An arginine followed directly on a lysine in a loop of the target, giving the binding site a positively charged edge. The target was an RNA-binding S4 domain-containing protein from a candidate division Zixibacteria bacterium, or possibly one domain of it, and the binder was a 119-residue nanobody. None of the binders was made or assayed, and all structures and outcomes were computed.

Target sequence: MRLDDFLSTVGLIKRRTVAKEMALGGLIKINNNRAKPAHDVKVGDIISISGSHPVTVEITAVPTGNVSKEARSSYFKIV

Starting nanobody: QLQLVESGGGLVQPGGSLRLSCEASGSISSIDDMAWYRQAPGKQRELVAWIGGNGRTDYADSVKGRFTISRDNAKNTVYLQMNSLRPEDTAIYYCAAAEYIRGEFDLHWGKGTPVTVSS

Backbone model:
Amino acid sequence: MRLDDFLSTVGLIKRRTVAKEMALGGLIKINNNRAKPAHDVKVGDIISISGSHPVTVEITAVPTGNVSKEARSSYFKIV
Amino acid sequence: QLQLVESGGGLVQPGGSLRLSCEASGSISSIDDMAWYRQAPGKQRELVAWIGGNGRTDYADSVKGRFTISRDNAKNTVYLQMNSLRPEDTAIYYCAAAEYIRGEFDLHWGKGTPVTVSS
């Protein structure tokens, strides 16, 4: 699953296009490296989102389809 | 809702300067980070400069030392001072504002202001 898809699917970023633009802008890192929007994510990846509300998560599962609002936080943990 | 209105674009000679402004209005209470992006014809939109609510800034390598982002929180306005302009800085410049609500990020865009650097 692409990084931009993951971020929007699990509700960390509202829309996939926003996630793409944030990644292209250097606001998102994966495993301490600047993230490409098309990067395939895996369990154990560390994603950090920069800004005035920085957040860092570890991927605990990768979705295979749509994710309910209630299930969103089951795919990552705040680290 | 949230509205972002850019101004200050125009035609300028190489080596010249422009100051862009972006005024935020409407639903601004959840807005903290602001940025300038640009898009040249046939290219992807790219970040130019970013400013956080705490005043921390970051710049694209291509503009470091030439462009300065700043904000006036009393006016809900962000500025981009562009010095030593080059033809490759020609683009539509977009103001962006980051919204963070309940753990979810979103970006909002202005309509853009064109900048042309040409003799």
């Amino acid at each position: 699953m692409r990084l931009d898809d993951f971020l929007s699917t699990v509700g960390l970023i509202k829309r996939r296009t926003v996630a793409k633009e944030m990644a292209l802008g250097g606001l998102i890192k994966i495993n301490n490296n600047r993230a490409k929007p098309a990067h395939d994510v895996k369990v154990g990846d560390i994603i950090s989102i920069s800004g005035s509300h920085p957040v860092t998560v570890e991927i605990t599962a990768v979705p295979t389809g749509n994710v309910s609002k209630e299930a969103r936080s089951s795919y990552f943990k705040i680290v | 809702q949230l509205q972002l209105v850019e101004s200050g674009g125009g035609l300028v000679q190489p080596g010249g300067s422009l100051r862009l402004s972006c005024e935020a209005s409407g639903s601004i209470s959840s807005i903290d980070d602001m940025a300038w992006y640009r898009q040249a014809p046939g290219k992807q939109r790219e970040l130019v400069a970013w400013i956080g609510g705490n005043g921390r800034t970051d710049y694209a390598d291509s503009v470091k030392g030439r462009f300065t982002i700043s904000r006036d929180n009393a006016k809900n306005t962000v500025y981009l001072q562009m010095n030593s302009l080059r033809p490759e800085d020609t683009a539509i410049y977009y103001c962006a504002a980051a919204e963070y609500i309940r753990g979810e990020f979103d970006l909002h865009w202005g309509k853009g202001t064109p900048v042309t650097v040409s003799s």

Residues were numbered sequentially along each chain, without an antibody numbering scheme. In the starting model, the nanobody's third binding loop, CDR3, ran along target residues Leu12 to Arg15, while CDR1 and CDR2 met another target loop at Ser52. The binder's Leu47, Trp50, Tyr100 and Trp109 rested against the target's Gly25, Leu27, His53 and Glu21, respectively. This nanobody served as the first running best.

## Design 1: Phe105Ser

With Phe105Ser in CDR3, the binder was predicted to grip the target less well. The phenylalanine had made backbone-to-backbone hydrogen bonds with target Leu12 and Lys14 and lain against Ile13, Met22, Ile49 and Val55. The variant could not be placed reliably, but serine was probably too small and polar for this hydrophobic patch.

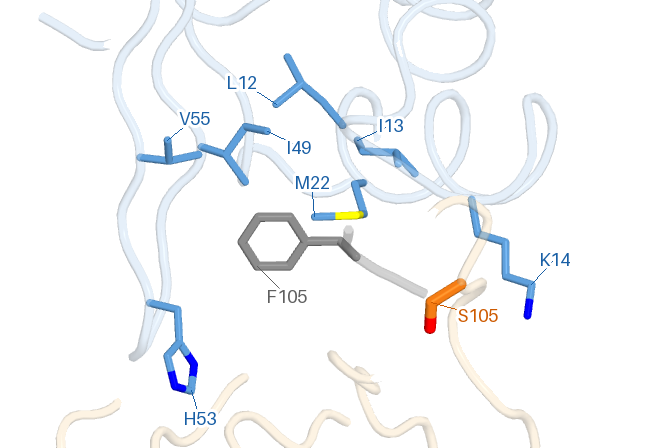
Phe105Ser laid onto the earlier pose, with the old side chain gray, the new one orange and target residues, including Ile13, Met22, Ile49 and Val55, blue. Throughout, dashed lines are the polar contacts of just the one model drawn; the discussion ignores those that don't recur across predictions.

## Design 2: Asp106Thr

The computed effect of Asp106Thr on binding was unfavorable. This CDR3 aspartate had leaned on target Lys14 and formed a salt bridge with Arg15. No dependable pose emerged for threonine, although a neutral side chain would have forfeited that charge pairing.

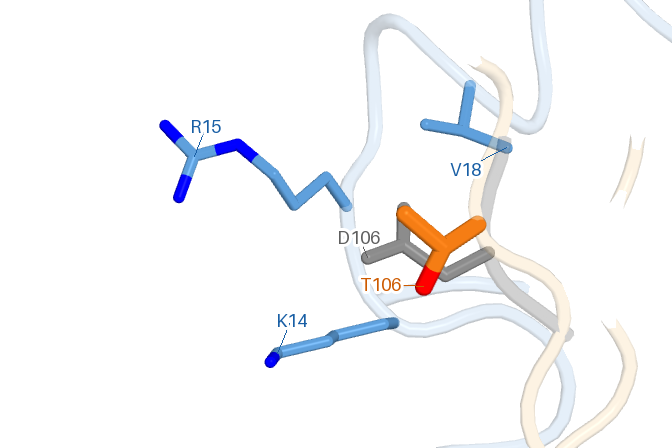
Asp106Thr beside target Lys14, Arg15 and Val18.

## Design 3: Asp32Pro

According to the prediction, the Asp32Pro variant bound worse than the running best. In CDR1, Asp32 had touched target Ser52 and hydrogen-bonded to it. The variant's contacts were uncertain, but proline offered no side-chain hydrogen bond and may also have constrained the loop.

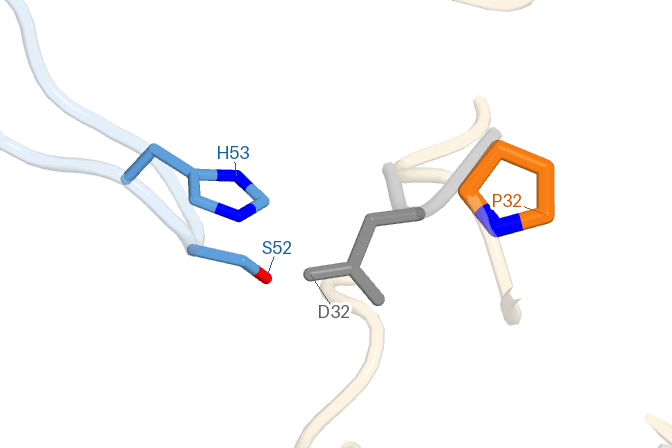
Asp32Pro superimposed on the earlier pose, near target Ser52 and His53.

## Design 4: Asp106Gln

Carrying Asp106Gln, the binder was impaired in modelled binding relative to the running best. Its position on the target was unresolved. Glutamine could form hydrogen bonds but lacked the charge that had paired aspartate with target Arg15, suggesting that polarity alone was insufficient here.

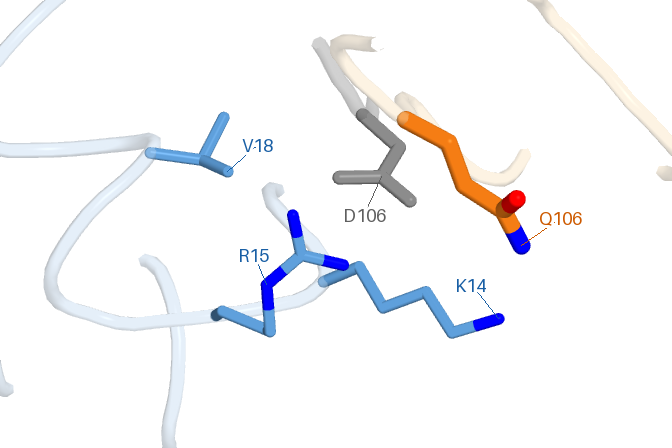
Asp106Gln laid onto the earlier pose, with target Lys14, Arg15 and Val18.

## Design 5: Asp32His

Had Asp32His been made, binding would have been expected to suffer. No trustworthy placement showed whether histidine could replace the aspartate's hydrogen bond to target Ser52. A bulkier, mostly neutral ring was plausibly a poor substitute for a compact carboxylate.

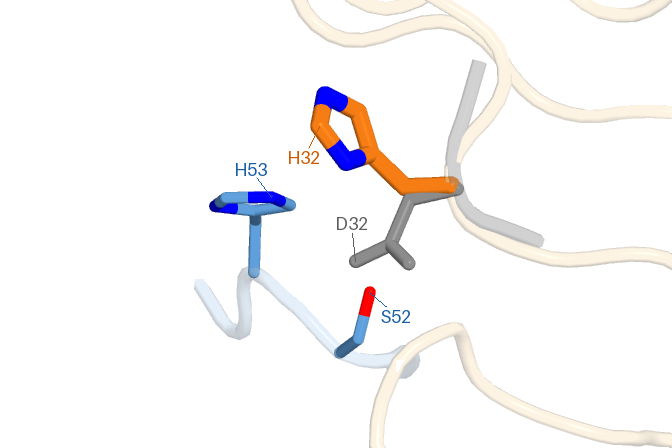
Asp32His next to target Ser52 and His53.

## Design 6: Glu104Tyr

Glu104Tyr was of interest because it impaired predicted binding. The CDR3 glutamate had lain along target Ile13 and Lys14, whereas the tyrosine variant had no well-defined pose. Either the bulk of the ring or the loss of negative charge could have been responsible.

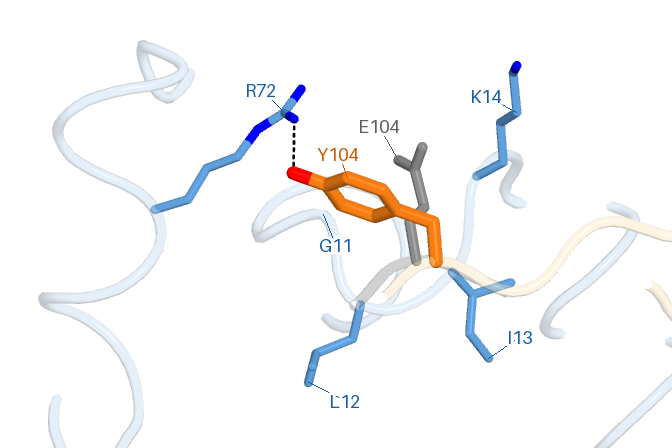
Glu104Tyr with target residues Gly11 to Lys14 and Arg72.

## Design 7: Glu104Ala

With Glu104Ala, the binder was predicted to hold the target about as well as before. Alanine only grazed target Gly11, Leu12 and Lys14, giving up the glutamate's closer fit against Ile13 and Lys14. The charge therefore seemed dispensable in this background, leaving bulk as the likelier problem with tyrosine. The starting nanobody remained the running best.

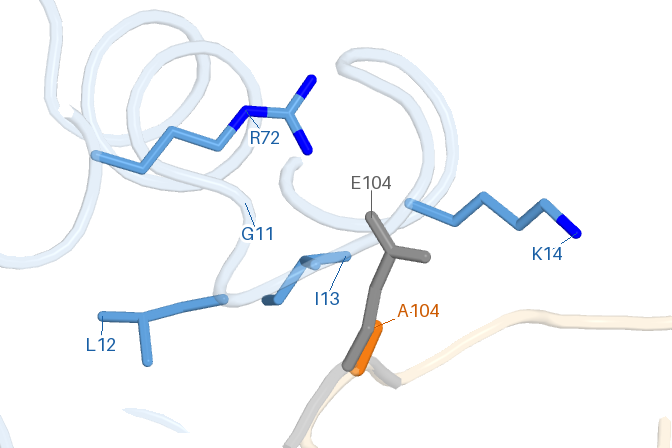
Glu104Ala near target Gly11, Leu12, Ile13, Lys14 and Arg72.

## Design 8: Asp33Asn

For Asp33Asn, the modelled effect on binding was unfavorable. This CDR1 aspartate had only brushed target Gly51 and Ser52, and the variant could not be positioned with confidence, so the contacts did not explain the result. Because asparagine nearly matched aspartate in shape, the charge may have mattered.

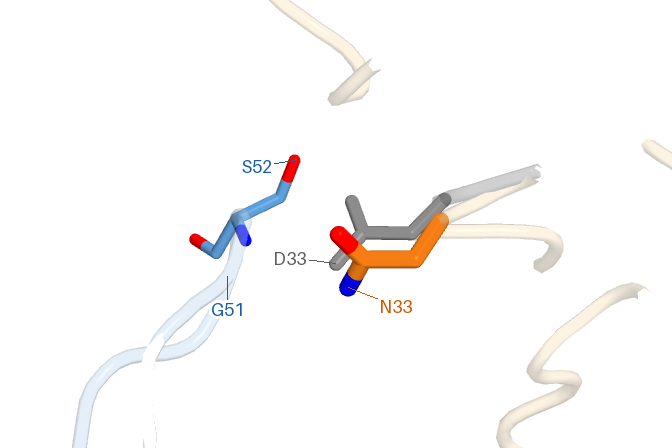
Asp33Asn overlaid on the earlier pose, beside target Gly51 and Ser52.

## Design 9: Asp106Glu

The Asp106Glu variant bound, by prediction, more weakly than the running best. Glutamate kept the charge that had paired with target Arg15 but carried it one methylene farther out. Although no reliable pose was obtained, the threonine, glutamine and glutamate results together implied that both the charge and the short reach of aspartate counted.

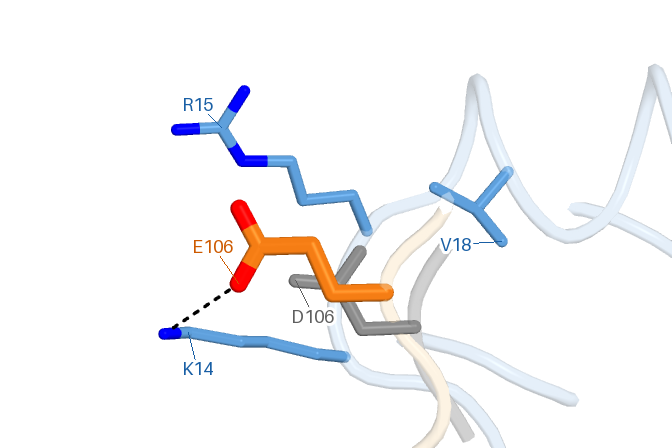
Asp106Glu alongside target Lys14, Arg15 and Val18.

## Design 10: Gly52Tyr

Carrying Gly52Tyr in CDR2, the binder improved on the running best in computed binding. Glycine had scarcely reached target Ser52, whereas tyrosine settled against target Gly51, whose lack of a side chain left its backbone accessible. Elsewhere, binder Asp32 moved its hydrogen bond from target Ser52 to His53, binder Glu104 gained a salt bridge with target Arg72, and binder Phe105 lost contact with target Val55.

The benefit may have come from the added packing, from these rearrangements or from both. The mutation was carried forward.

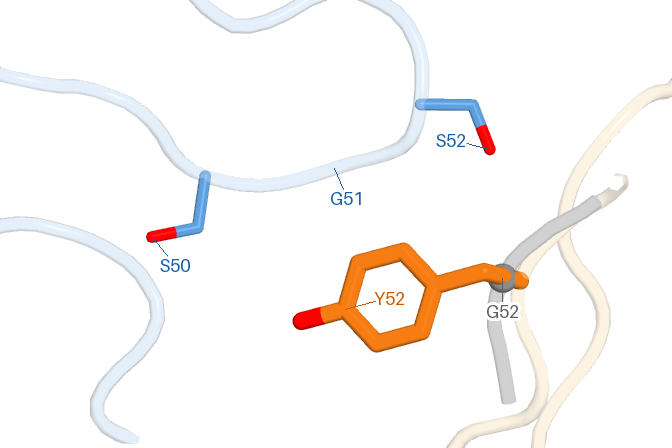
Gly52Tyr beside target Ser50, Gly51 and Ser52.

## Design 11: Gly53Asn

Had Gly53Asn been added, binding would have been expected to improve. This CDR2 glycine had hydrogen-bonded to target Ser52 through its backbone. Asparagine preserved that bond and added a side-chain hydrogen bond and close packing with the same serine, which probably secured the small polar residue more firmly. The running best now contained both Tyr52 and Asn53.

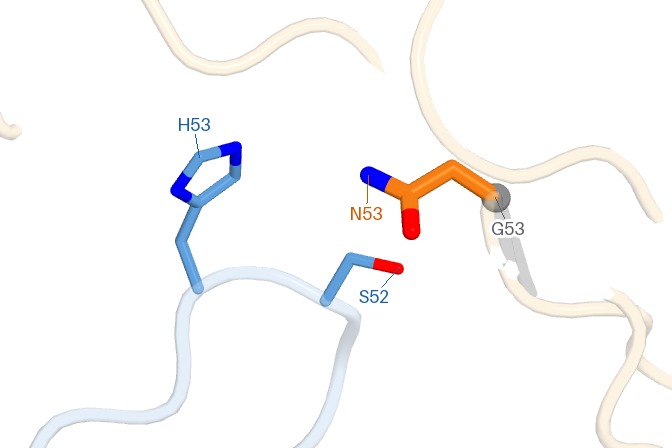
Gly53Asn with target Ser52 and His53.

## Design 12: Asp33Arg

Asp33Arg merited attention because it severely impaired predicted binding. In the running best, Asp33 by now sat against target Ser52 and hydrogen-bonded to both its backbone and its side chain. The arginine variant yielded no credible pose. A long, positive side chain probably could not reproduce that arrangement, and, like asparagine, it removed the negative charge.

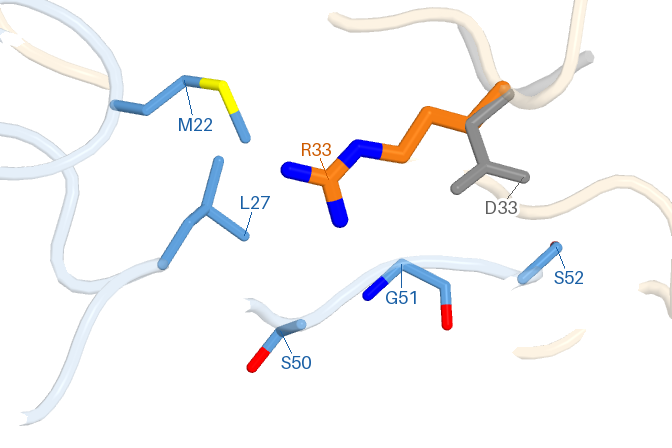
Asp33Arg laid onto the earlier pose, with target Met22, Leu27 and Ser50 to Ser52.

## Design 13: Tyr52Leu

With Tyr52Leu, the binder's modelled grip on the target was about the same. Leucine covered target Gly51 as tyrosine had, although binder Asn53 no longer packed against target Ser52. The position thus appeared to need enough bulk to reach the target loop, whether aromatic or aliphatic. Tyrosine was retained.

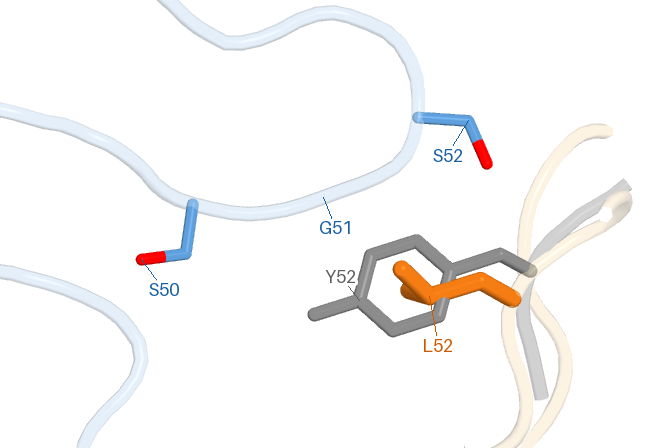
Tyr52Leu near target Ser50, Gly51 and Ser52.

## Design 14: Phe105Met

The predicted effect of Phe105Met on binding was strongly unfavorable. Methionine kept the backbone hydrogen bonds with target Leu12 and Lys14, but it rested on Met22, whereas phenylalanine in the running best had met Ile13 and Ile49. Backbone pairing was apparently not enough, and a flexible chain may have filled the space less well than a flat, rigid ring.

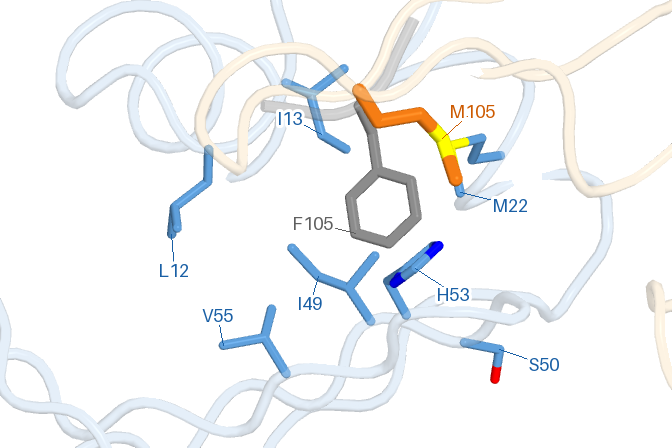
Phe105Met among target residues including Ile13, Met22, Ile49 and Val55.

## Design 15: Asp32Thr

According to the prediction, the Asp32Thr variant bound less well than the running best. Threonine touched target His53 without the hydrogen bond that aspartate had made to it, and binder Asn53 lost its packing against target Ser52. Taken with proline and histidine, this pointed to a preference for the carboxylate as a hydrogen-bond acceptor.

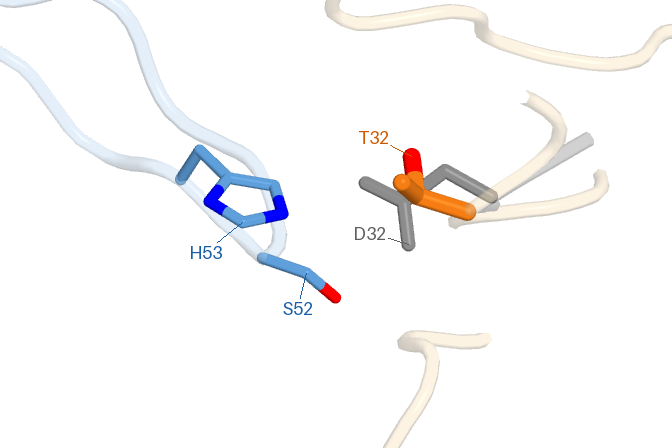
Asp32Thr beside target Ser52 and His53.

## Design 16: Phe105Trp

Carrying Phe105Trp, the binder surpassed the running best in predicted binding. Tryptophan maintained the backbone hydrogen bonds with target Leu12 and Lys14 and exchanged contacts with Ile13 and Ile49 for Met22, Gly51 and His53. Binder Glu104 also came to rest against target Gly11. Since methionine had reached Met22 too, the advantage more likely lay in a broad ring spanning from that helical residue to the target's Gly51–His53 loop. The mutation was kept.

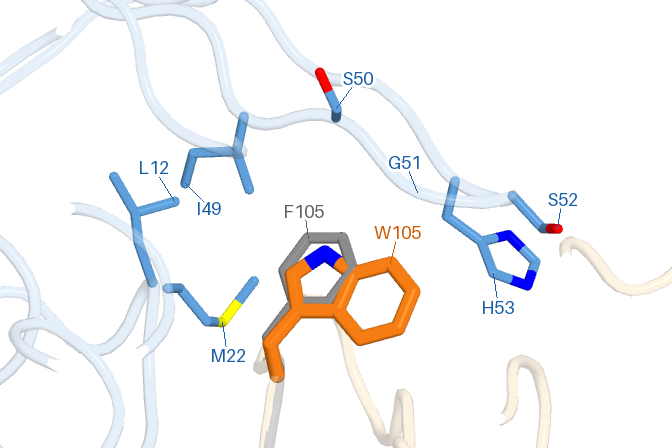
Phe105Trp among target residues including Leu12, Met22, Gly51 and His53.

## The final design and the site's preferences

The best design overall combined Gly52Tyr, Gly53Asn and Phe105Trp. It was predicted to bind far better than the starting nanobody, and its interface was modelled with confidence.

Final nanobody: QLQLVESGGGLVQPGGSLRLSCEASGSISSIDDMAWYRQAPGKQRELVAWIYNNGRTDYADSVKGRFTISRDNAKNTVYLQMNSLRPEDTAIYYCAAAEYIRGEWDLHWGKGTPVTVSS

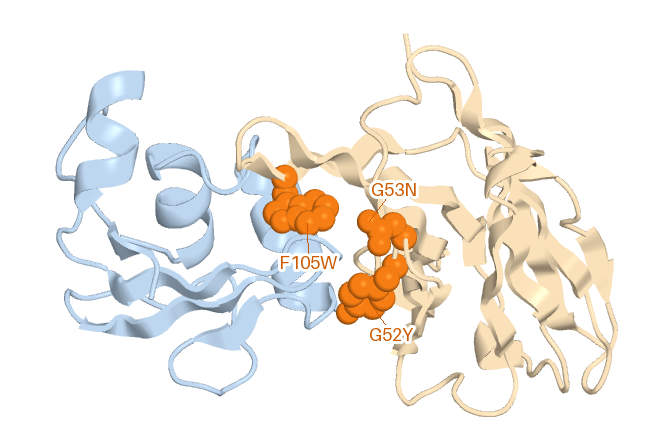
The whole final complex, with the target pale blue, the binder pale orange and the side chains that differ from the start as orange spheres.

In CDR3, the predictions favored a large aromatic residue at position 105, preferably tryptophan, with its backbone paired to target Leu12 and Lys14, followed by an aspartate at 106 facing target Arg15. Binder position 104 accepted glutamate or alanine, although alanine was examined only before the salt bridge to target Arg72 appeared. The binder's Leu47, Trp50, Tyr100, Leu107 and Trp109 also lined the interface but were never varied.

Around the target's Gly51–His53 loop, the predictions favored short hydrogen-bonding side chains, namely aspartates at binder positions 32 and 33 and asparagine at 53, together with tyrosine or leucine at 52 to cover target Gly51. They argued against leaving glycine at binder positions 52 and 53, placing tyrosine at 104, or using serine or methionine at 105. They also disfavored every tested replacement of the binder's Asp32, Asp33 and Asp106, even mutations as conservative as Asp33Asn and Asp106Glu.